# Designing a minibinder for an SCP2 domain-containing protein

The target is an SCP2 domain-containing protein from Rhodobacterales.

Target sequence: MPTLQEVQDIVTARAKGRIKGTVRLDMPDLGTLWVDETGAKISDDDAEITLTARSDVFHNIVLGTQNPATAFMTGKLKVDGNPMRALKIGEILSTDP

Starting binder: SALERLKRAVEEVESAAIATAVRILRDPSIPEDSEERDEMSRLLAAGRGLRESVEELDAELNA

The two are predicted to dock like this:
């Protein structure tokens, strides 16, 4: 199980320069990250969209073993905001820059 | 059973919705603020709600 800082580092590597606007990643079992085009920080600040899932779901998205759209449709990934934007964020997280 | 057929139908709708959403997401000619994106977002939300309703029904019938 990765630490919150390890997830922060991974998300920063994937998000930097590739995300428009702001995203909150809420992981009930691990913590909250706030993400923008510069990367991720440990913060529960408001964002334009909030994605909620357990840390292993986000980890599997990063690994490419969990389809983000399937995670949303089956309830593993909850979205507060625009679902199509959430899917774009998931795609960014699942692909190397 | 009728419940099993309903679950299968929901899965087929979800699969089609996912495929369509990914196609729209990856099409550079469809901008982020387009009607196609808005319509797809509403469809995804509706599919999520439909699955949730079926899961509630299943739990009630198998409780």

All structures and shifts in binding described here come from computation, not measurement.

## Trial 1

Binder L25, in helix 1, rests against target L87, K88 and E91, while R51, in helix 2, touches target T74. What do L25F and R51A do together?

Result: The pair ranks far lower than the starting design, which remains the baseline. No reliable binding arrangement emerges. Phenylalanine may be too bulky for the leucine's place, but shortening R51 could also contribute.

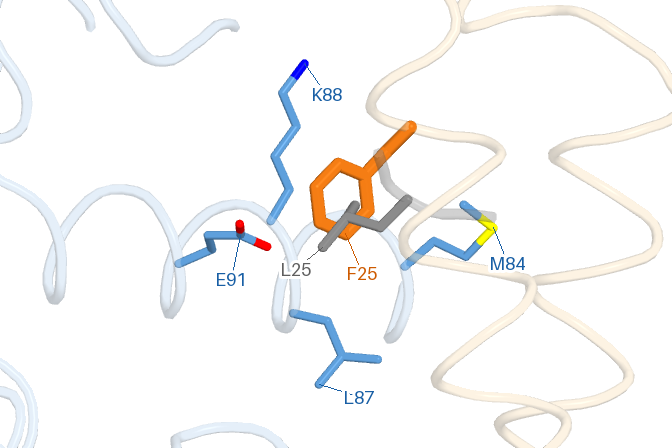
L25F beside target M84, L87, K88 and E91, with the old side chain gray, the new one orange and target residues blue. Each close-up shows one of several predicted models, with close polar atoms joined by dashes; only those that persist from model to model count as bonds in the text.

## Trial 2

Binder A21, in helix 1, grazes target M84 and L87, and L44, in helix 2, lies against target P83 and M84. How do A21Y and L44R fare?

Result: Predicted affinity falls. The binder adopts a different pose, with Y21 hydrogen bonding to target E6 and R44 forming a salt bridge with target D9. The original nonpolar patch probably accommodates this larger, more polar pair poorly.

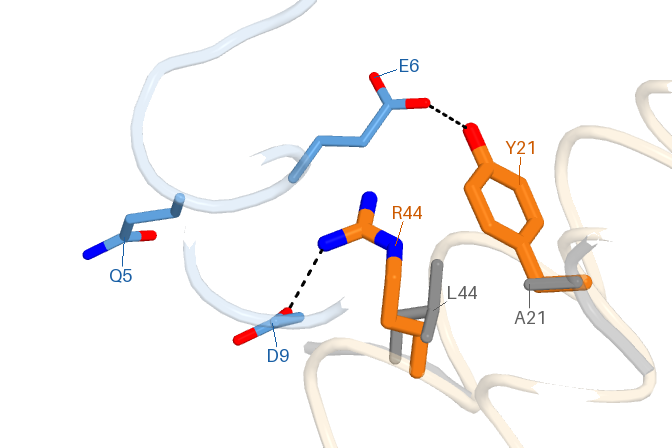
A21Y and L44R near target Q5, E6 and D9, with the old binder overlaid on the new pose.

## Trial 3

Binder L25 touches target L87, K88 and the acidic E91. What happens with L25R alone?

Result: The calculation strongly disfavors it and cannot place the binder with confidence. Arginine could in principle pair with target E91, but leucine's nonpolar fit against L87 and the carbon chain of K88 seems to matter more.

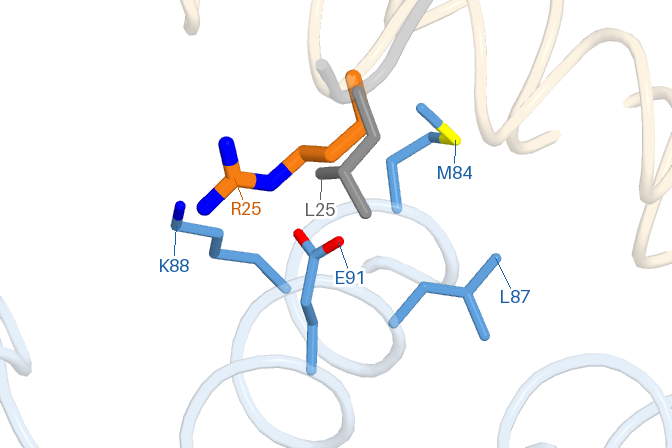
L25R overlaid on the earlier pose, beside target M84, L87, K88 and E91.

## Trial 4

In helix 1, binder I18 contacts target A69, T70 and M73. In helix 2, R48 lies on target F72 and M73 and hydrogen bonds to the backbone of M73 and T74, while binder R51 touches T74. What follows from I18F, R48Q and R51Q?

Result: This variant ranks lower. F18 reaches target A69, F72, M73 and L87, but Q48 only brushes target P83, and Q51 target M73. Binder S41 also loses its hydrogen bond to the target M84 backbone. The ring's new contacts may not repay those the arginines supplied.

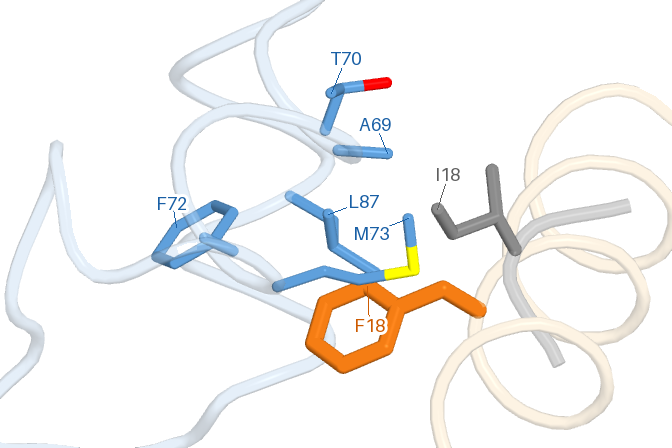
I18F among target A69, T70, F72, M73 and L87.

## Trial 5

Binder R26, in helix 1, forms a salt bridge with target E91. A21 lightly touches target M84 and L87, and G47, in helix 2, just reaches target M73. Where do A21V, R26Y and G47N leave the design?

Result: It ranks far below the baseline, without a dependable pose. Tyrosine cannot keep the salt bridge, a plausible cause, although crowding at either small residue is also possible.

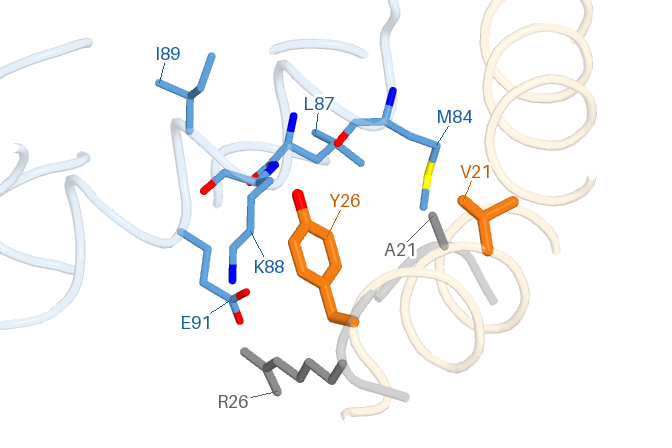
R26Y and A21V overlaid on the earlier pose, near target M84, L87, K88 and E91.

## Trial 6

Binder S41, in helix 2, touches target P83 and hydrogen bonds to N82 and the backbone of M84. What is the effect of S41M?

Result: Predicted affinity falls sharply, and the binder's placement becomes uncertain. Methionine is longer and lacks serine's hydroxyl, so this site likely needs a compact hydrogen-bonding partner.

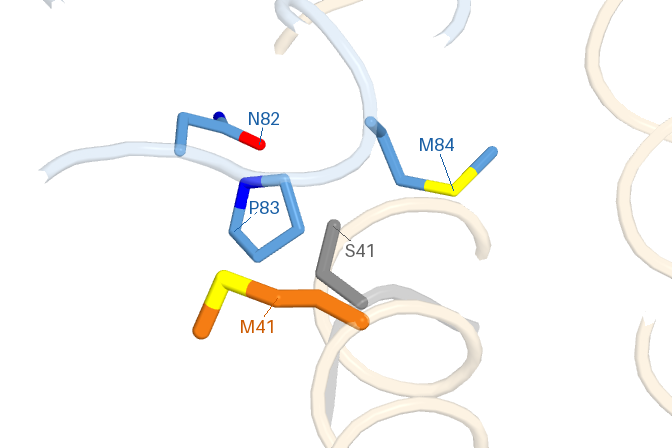
S41M beside target N82, P83 and M84.

## Trial 7

Binder R51 rests on target T74. How does an aromatic replacement, R51Y, compare?

Result: The calculation disfavors it. Y51 still touches target T74, but binder L25 loses contact with target E91, binder R48 no longer packs against target M73, and binder S41 loses its bond to the target M84 backbone. The large ring may nudge the binder out of register.

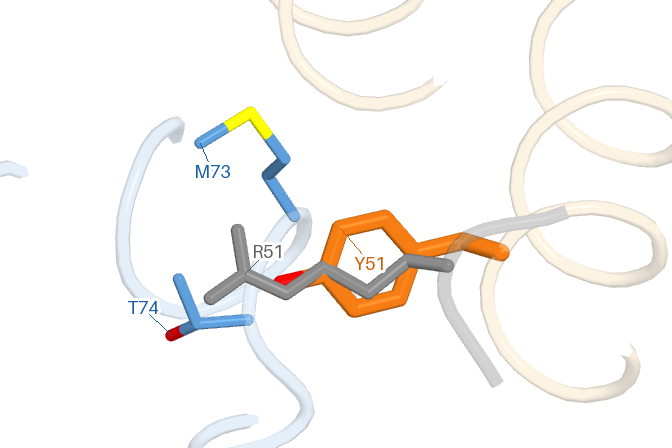
R51Y beside target M73 and T74.

## Trial 8

At the same contact between binder R51 and target T74, what does R51H do?

Result: Predicted affinity rises, and R51H enters the baseline. H51 touches T74 just as arginine did, so the contacts do not explain the gain. Perhaps a compact polar ring fits here more easily than either arginine or tyrosine.

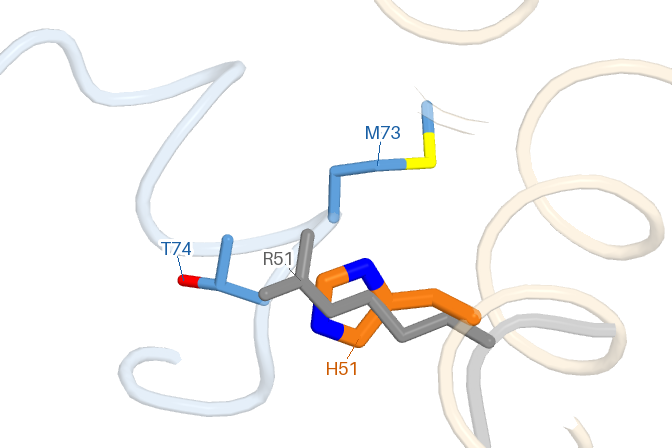
R51H beside target M73 and T74.

## Trial 9

In helix 2, binder M40 lies against target M84, and A45 skims target F72. How does the design respond to M40Q and A45Y?

Result: It ranks much lower. Q40 still meets target M84, and Y45 touches target F72 and P83 while hydrogen bonding to the backbone of V79 and G81. Binder A21 also settles against M84. However, binder L25 leaves target E91, and binder S41 and R48 lose their bonds to the target backbone at M84 and T74, respectively. Making room for the tyrosine may disturb the existing fit, though the more polar Q40 could share the blame.

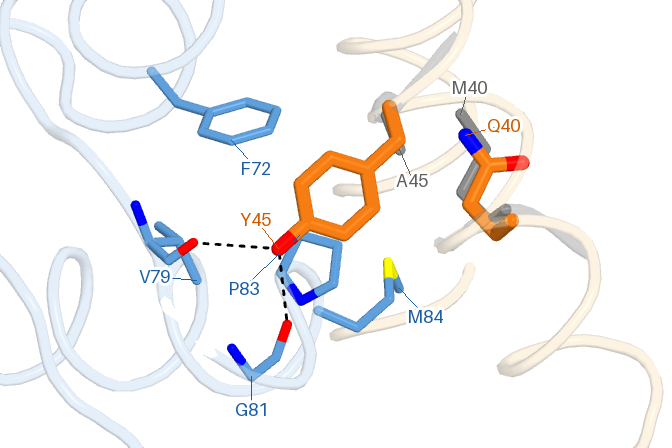
A45Y and M40Q with target F72, V79, G81, P83 and M84.

## Trial 10

Binder L25 contacts target L87, K88 and E91, and its neighbor R26 pairs with E91. What if L25K and R26Q move the positive charge back one position?

Result: The pair is strongly disfavored by the calculation, which finds no convincing complex. Giving up both a nonpolar anchor and the arginine's salt bridge is the likely cost.

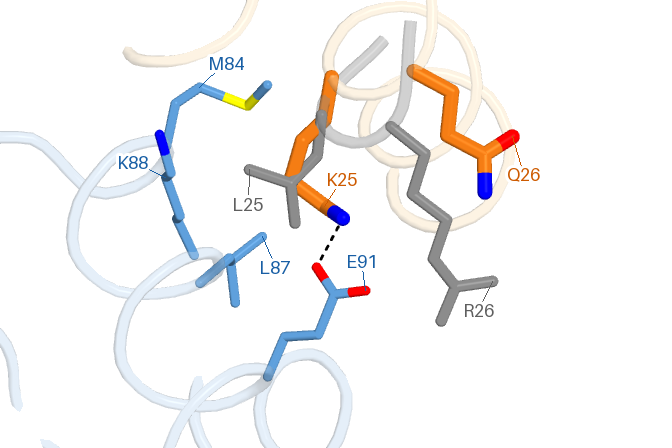
L25K and R26Q near target M84, L87, K88 and E91.

## Trial 11

Binder S41 hydrogen bonds to target N82 and the M84 backbone. Binder R48 covers target F72 and M73 and bonds to the M73 and T74 backbone. What comes of S41V with R48N?

Result: Predicted affinity falls steeply, and no trustworthy pose remains. Valine's side chain cannot hydrogen bond and asparagine lacks arginine's reach, so either could loosen helix 2 from the target.

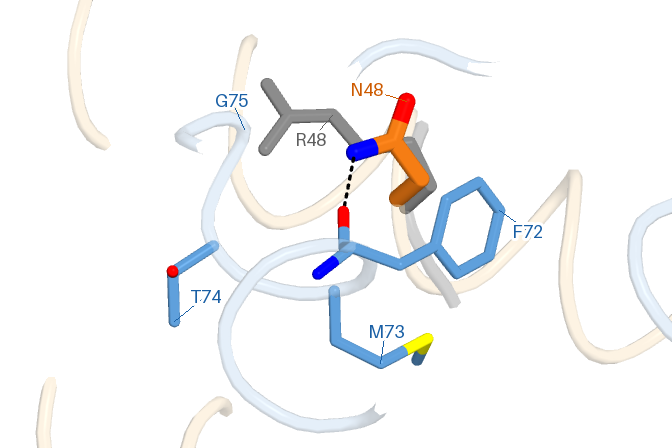
R48N beside target F72, M73, T74 and G75.

## Trial 12

In this baseline, binder L44 sits against target P83, M84 and L87, while binder R48 spans target F72, M73 and T74. How does L44F with R48N rank?

Result: Far lower. F44 contacts target A69, F72 and M73 instead, while N48 touches target F72 and hydrogen bonds to the backbone of F72 and M73. These contacts apparently cannot replace the old ones, but neither change is tested alone.

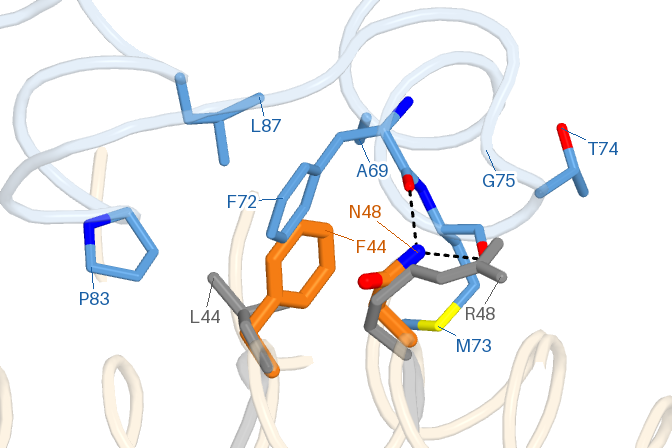
L44F and R48N with target A69, F72, M73, T74, P83 and L87.

## Trial 13

Binder I18 now touches target A69 and M73, and binder R26 holds its salt bridge to target E91. What do I18M and R26Y bring?

Result: They bring a large fall in predicted affinity and leave the pose unresolved. As in trial 5, losing the salt bridge is a reasonable suspect, although flexible methionine may also fit less snugly than isoleucine.

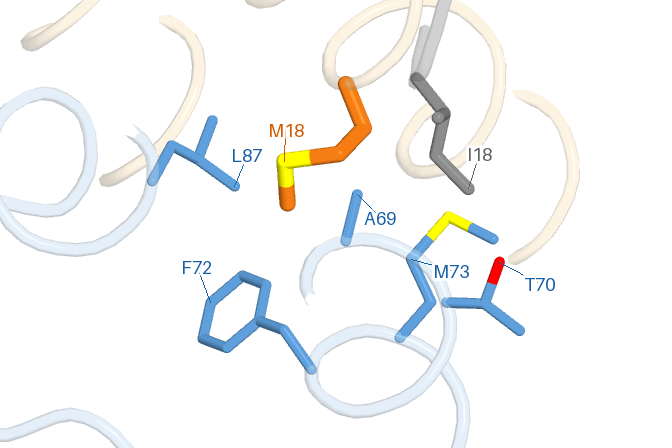
I18M among target A69, T70, F72, M73 and L87.

## Trial 14

Binder T20, in helix 1, has no consistent target contact, and R37, in helix 2, only grazes target M84. What is the effect of T20E and R37T?

Result: The calculation favors the pair, and both join the baseline. T37 rests against target M84, while E20 makes no lasting contact. Binder S41 loses its bond to the M84 backbone, so that bond appears dispensable. Threonine's methyl group may suit the methionine, but the binder's more negative charge could also matter.

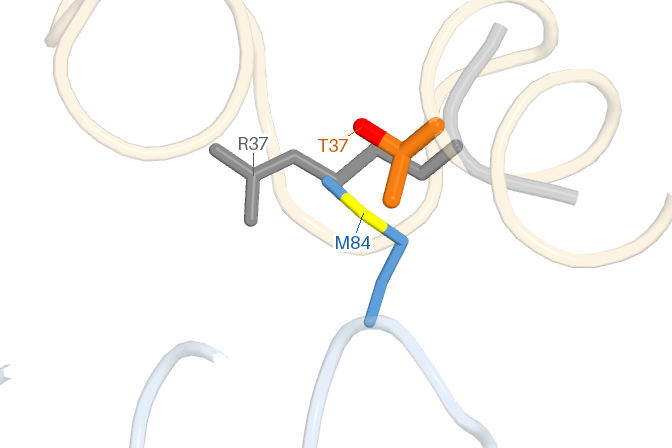
R37T beside target M84.

## Trial 15

Binder S41 retains its hydrogen bond to target N82. How does S41D compare?

Result: Predicted affinity is essentially unchanged, and the baseline keeps serine. D41 touches target N82, P83 and M84 and hydrogen bonds to the M84 backbone, while binder L44 loses target L87. Gains and losses may cancel. Unlike methionine or valine, aspartate is both short and polar, which probably explains why it is tolerated.

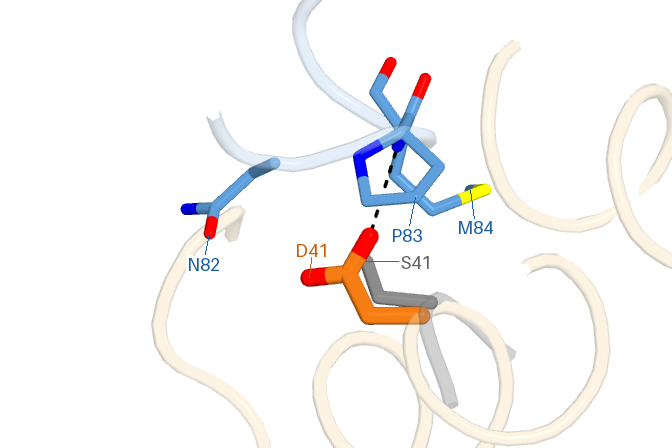
S41D beside target N82, P83 and M84.

## Trial 16

Binder V22, in helix 1, and E35, in helix 2, make no regular contact with the target, and G47 only brushes target M73. What happens with V22Y, E35P and G47L?

Result: The variant ranks higher and becomes the baseline. Y22 lies against target A69 and hydrogen bonds to its backbone and to target N67. L47 meets target M73, while P35 has no stable contact. Binder L25 loses target E91, and binder L44 loses target L87. Tyrosine's added reach and leucine's nonpolar surface plausibly outweigh these losses, though no single change can be credited.

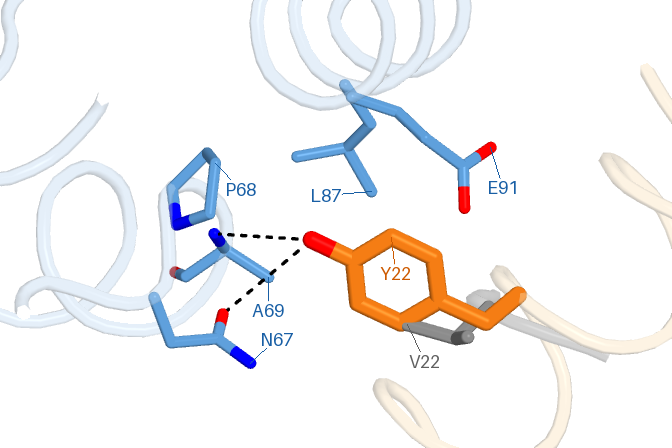
V22Y with target N67, P68, A69, L87 and E91.

## Trial 17

Binder L25 now touches only target L87 and K88. What does L25R do in this setting?

Result: Predicted affinity falls sharply. R25 touches target K88 and forms a salt bridge with E91, but leaves L87. Binder L44 gains contact with target M73, while binder Y22 loses its bond to the target A69 backbone. Together with trial 3, this suggests that a charge pair cannot replace leucine's nonpolar fit.

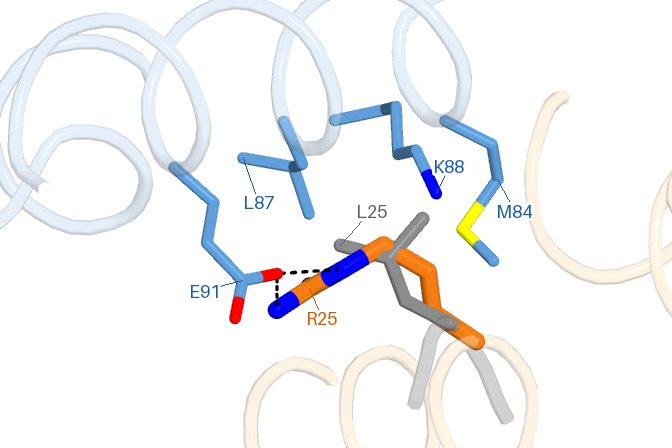
L25R beside target M84, L87, K88 and E91.

## What this target wants

The best design comes from trial 16 and ranks far higher than the start. It carries T20E, V22Y, E35P, R37T, G47L and R51H.

Final binder: SALERLKRAVEEVESAAIAEAYRILRDPSIPEDSPETDEMSRLLAALRGLHESVEELDAELNA

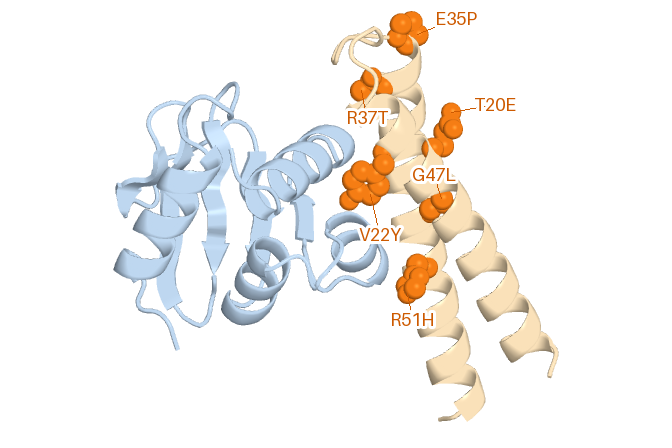
The final complex, with the target pale blue, the binder pale orange and side chains that differ from the start as orange spheres.

The predictions favor a largely aliphatic face across both helices. Binder I18 and L47, helped by E14, cover target M73. Binder A21, I24, T37, M40 and L44 surround target M84, and binder L25 rests on target L87 and K88.

Around that core, they favor specific polar partners: binder R26 for the charge of target E91, a short serine or aspartate at 41 beside target N82, the long R48 for target F72 and the M73 backbone, and histidine at 51 against target T74. Binder Y22 extends the interface to target N67 and A69. Only positions 25, 41 and 51 are tested singly, so the other preferences are less certain.

The predictions disfavor arginine at 25, methionine at 41 and tyrosine at 51, as well as every tested combination that replaces binder I18, L25, R26, L44 or R48. New hydrogen bonds and salt bridges do not by themselves raise predicted affinity, particularly when binder L25 or L44 is given up to make them.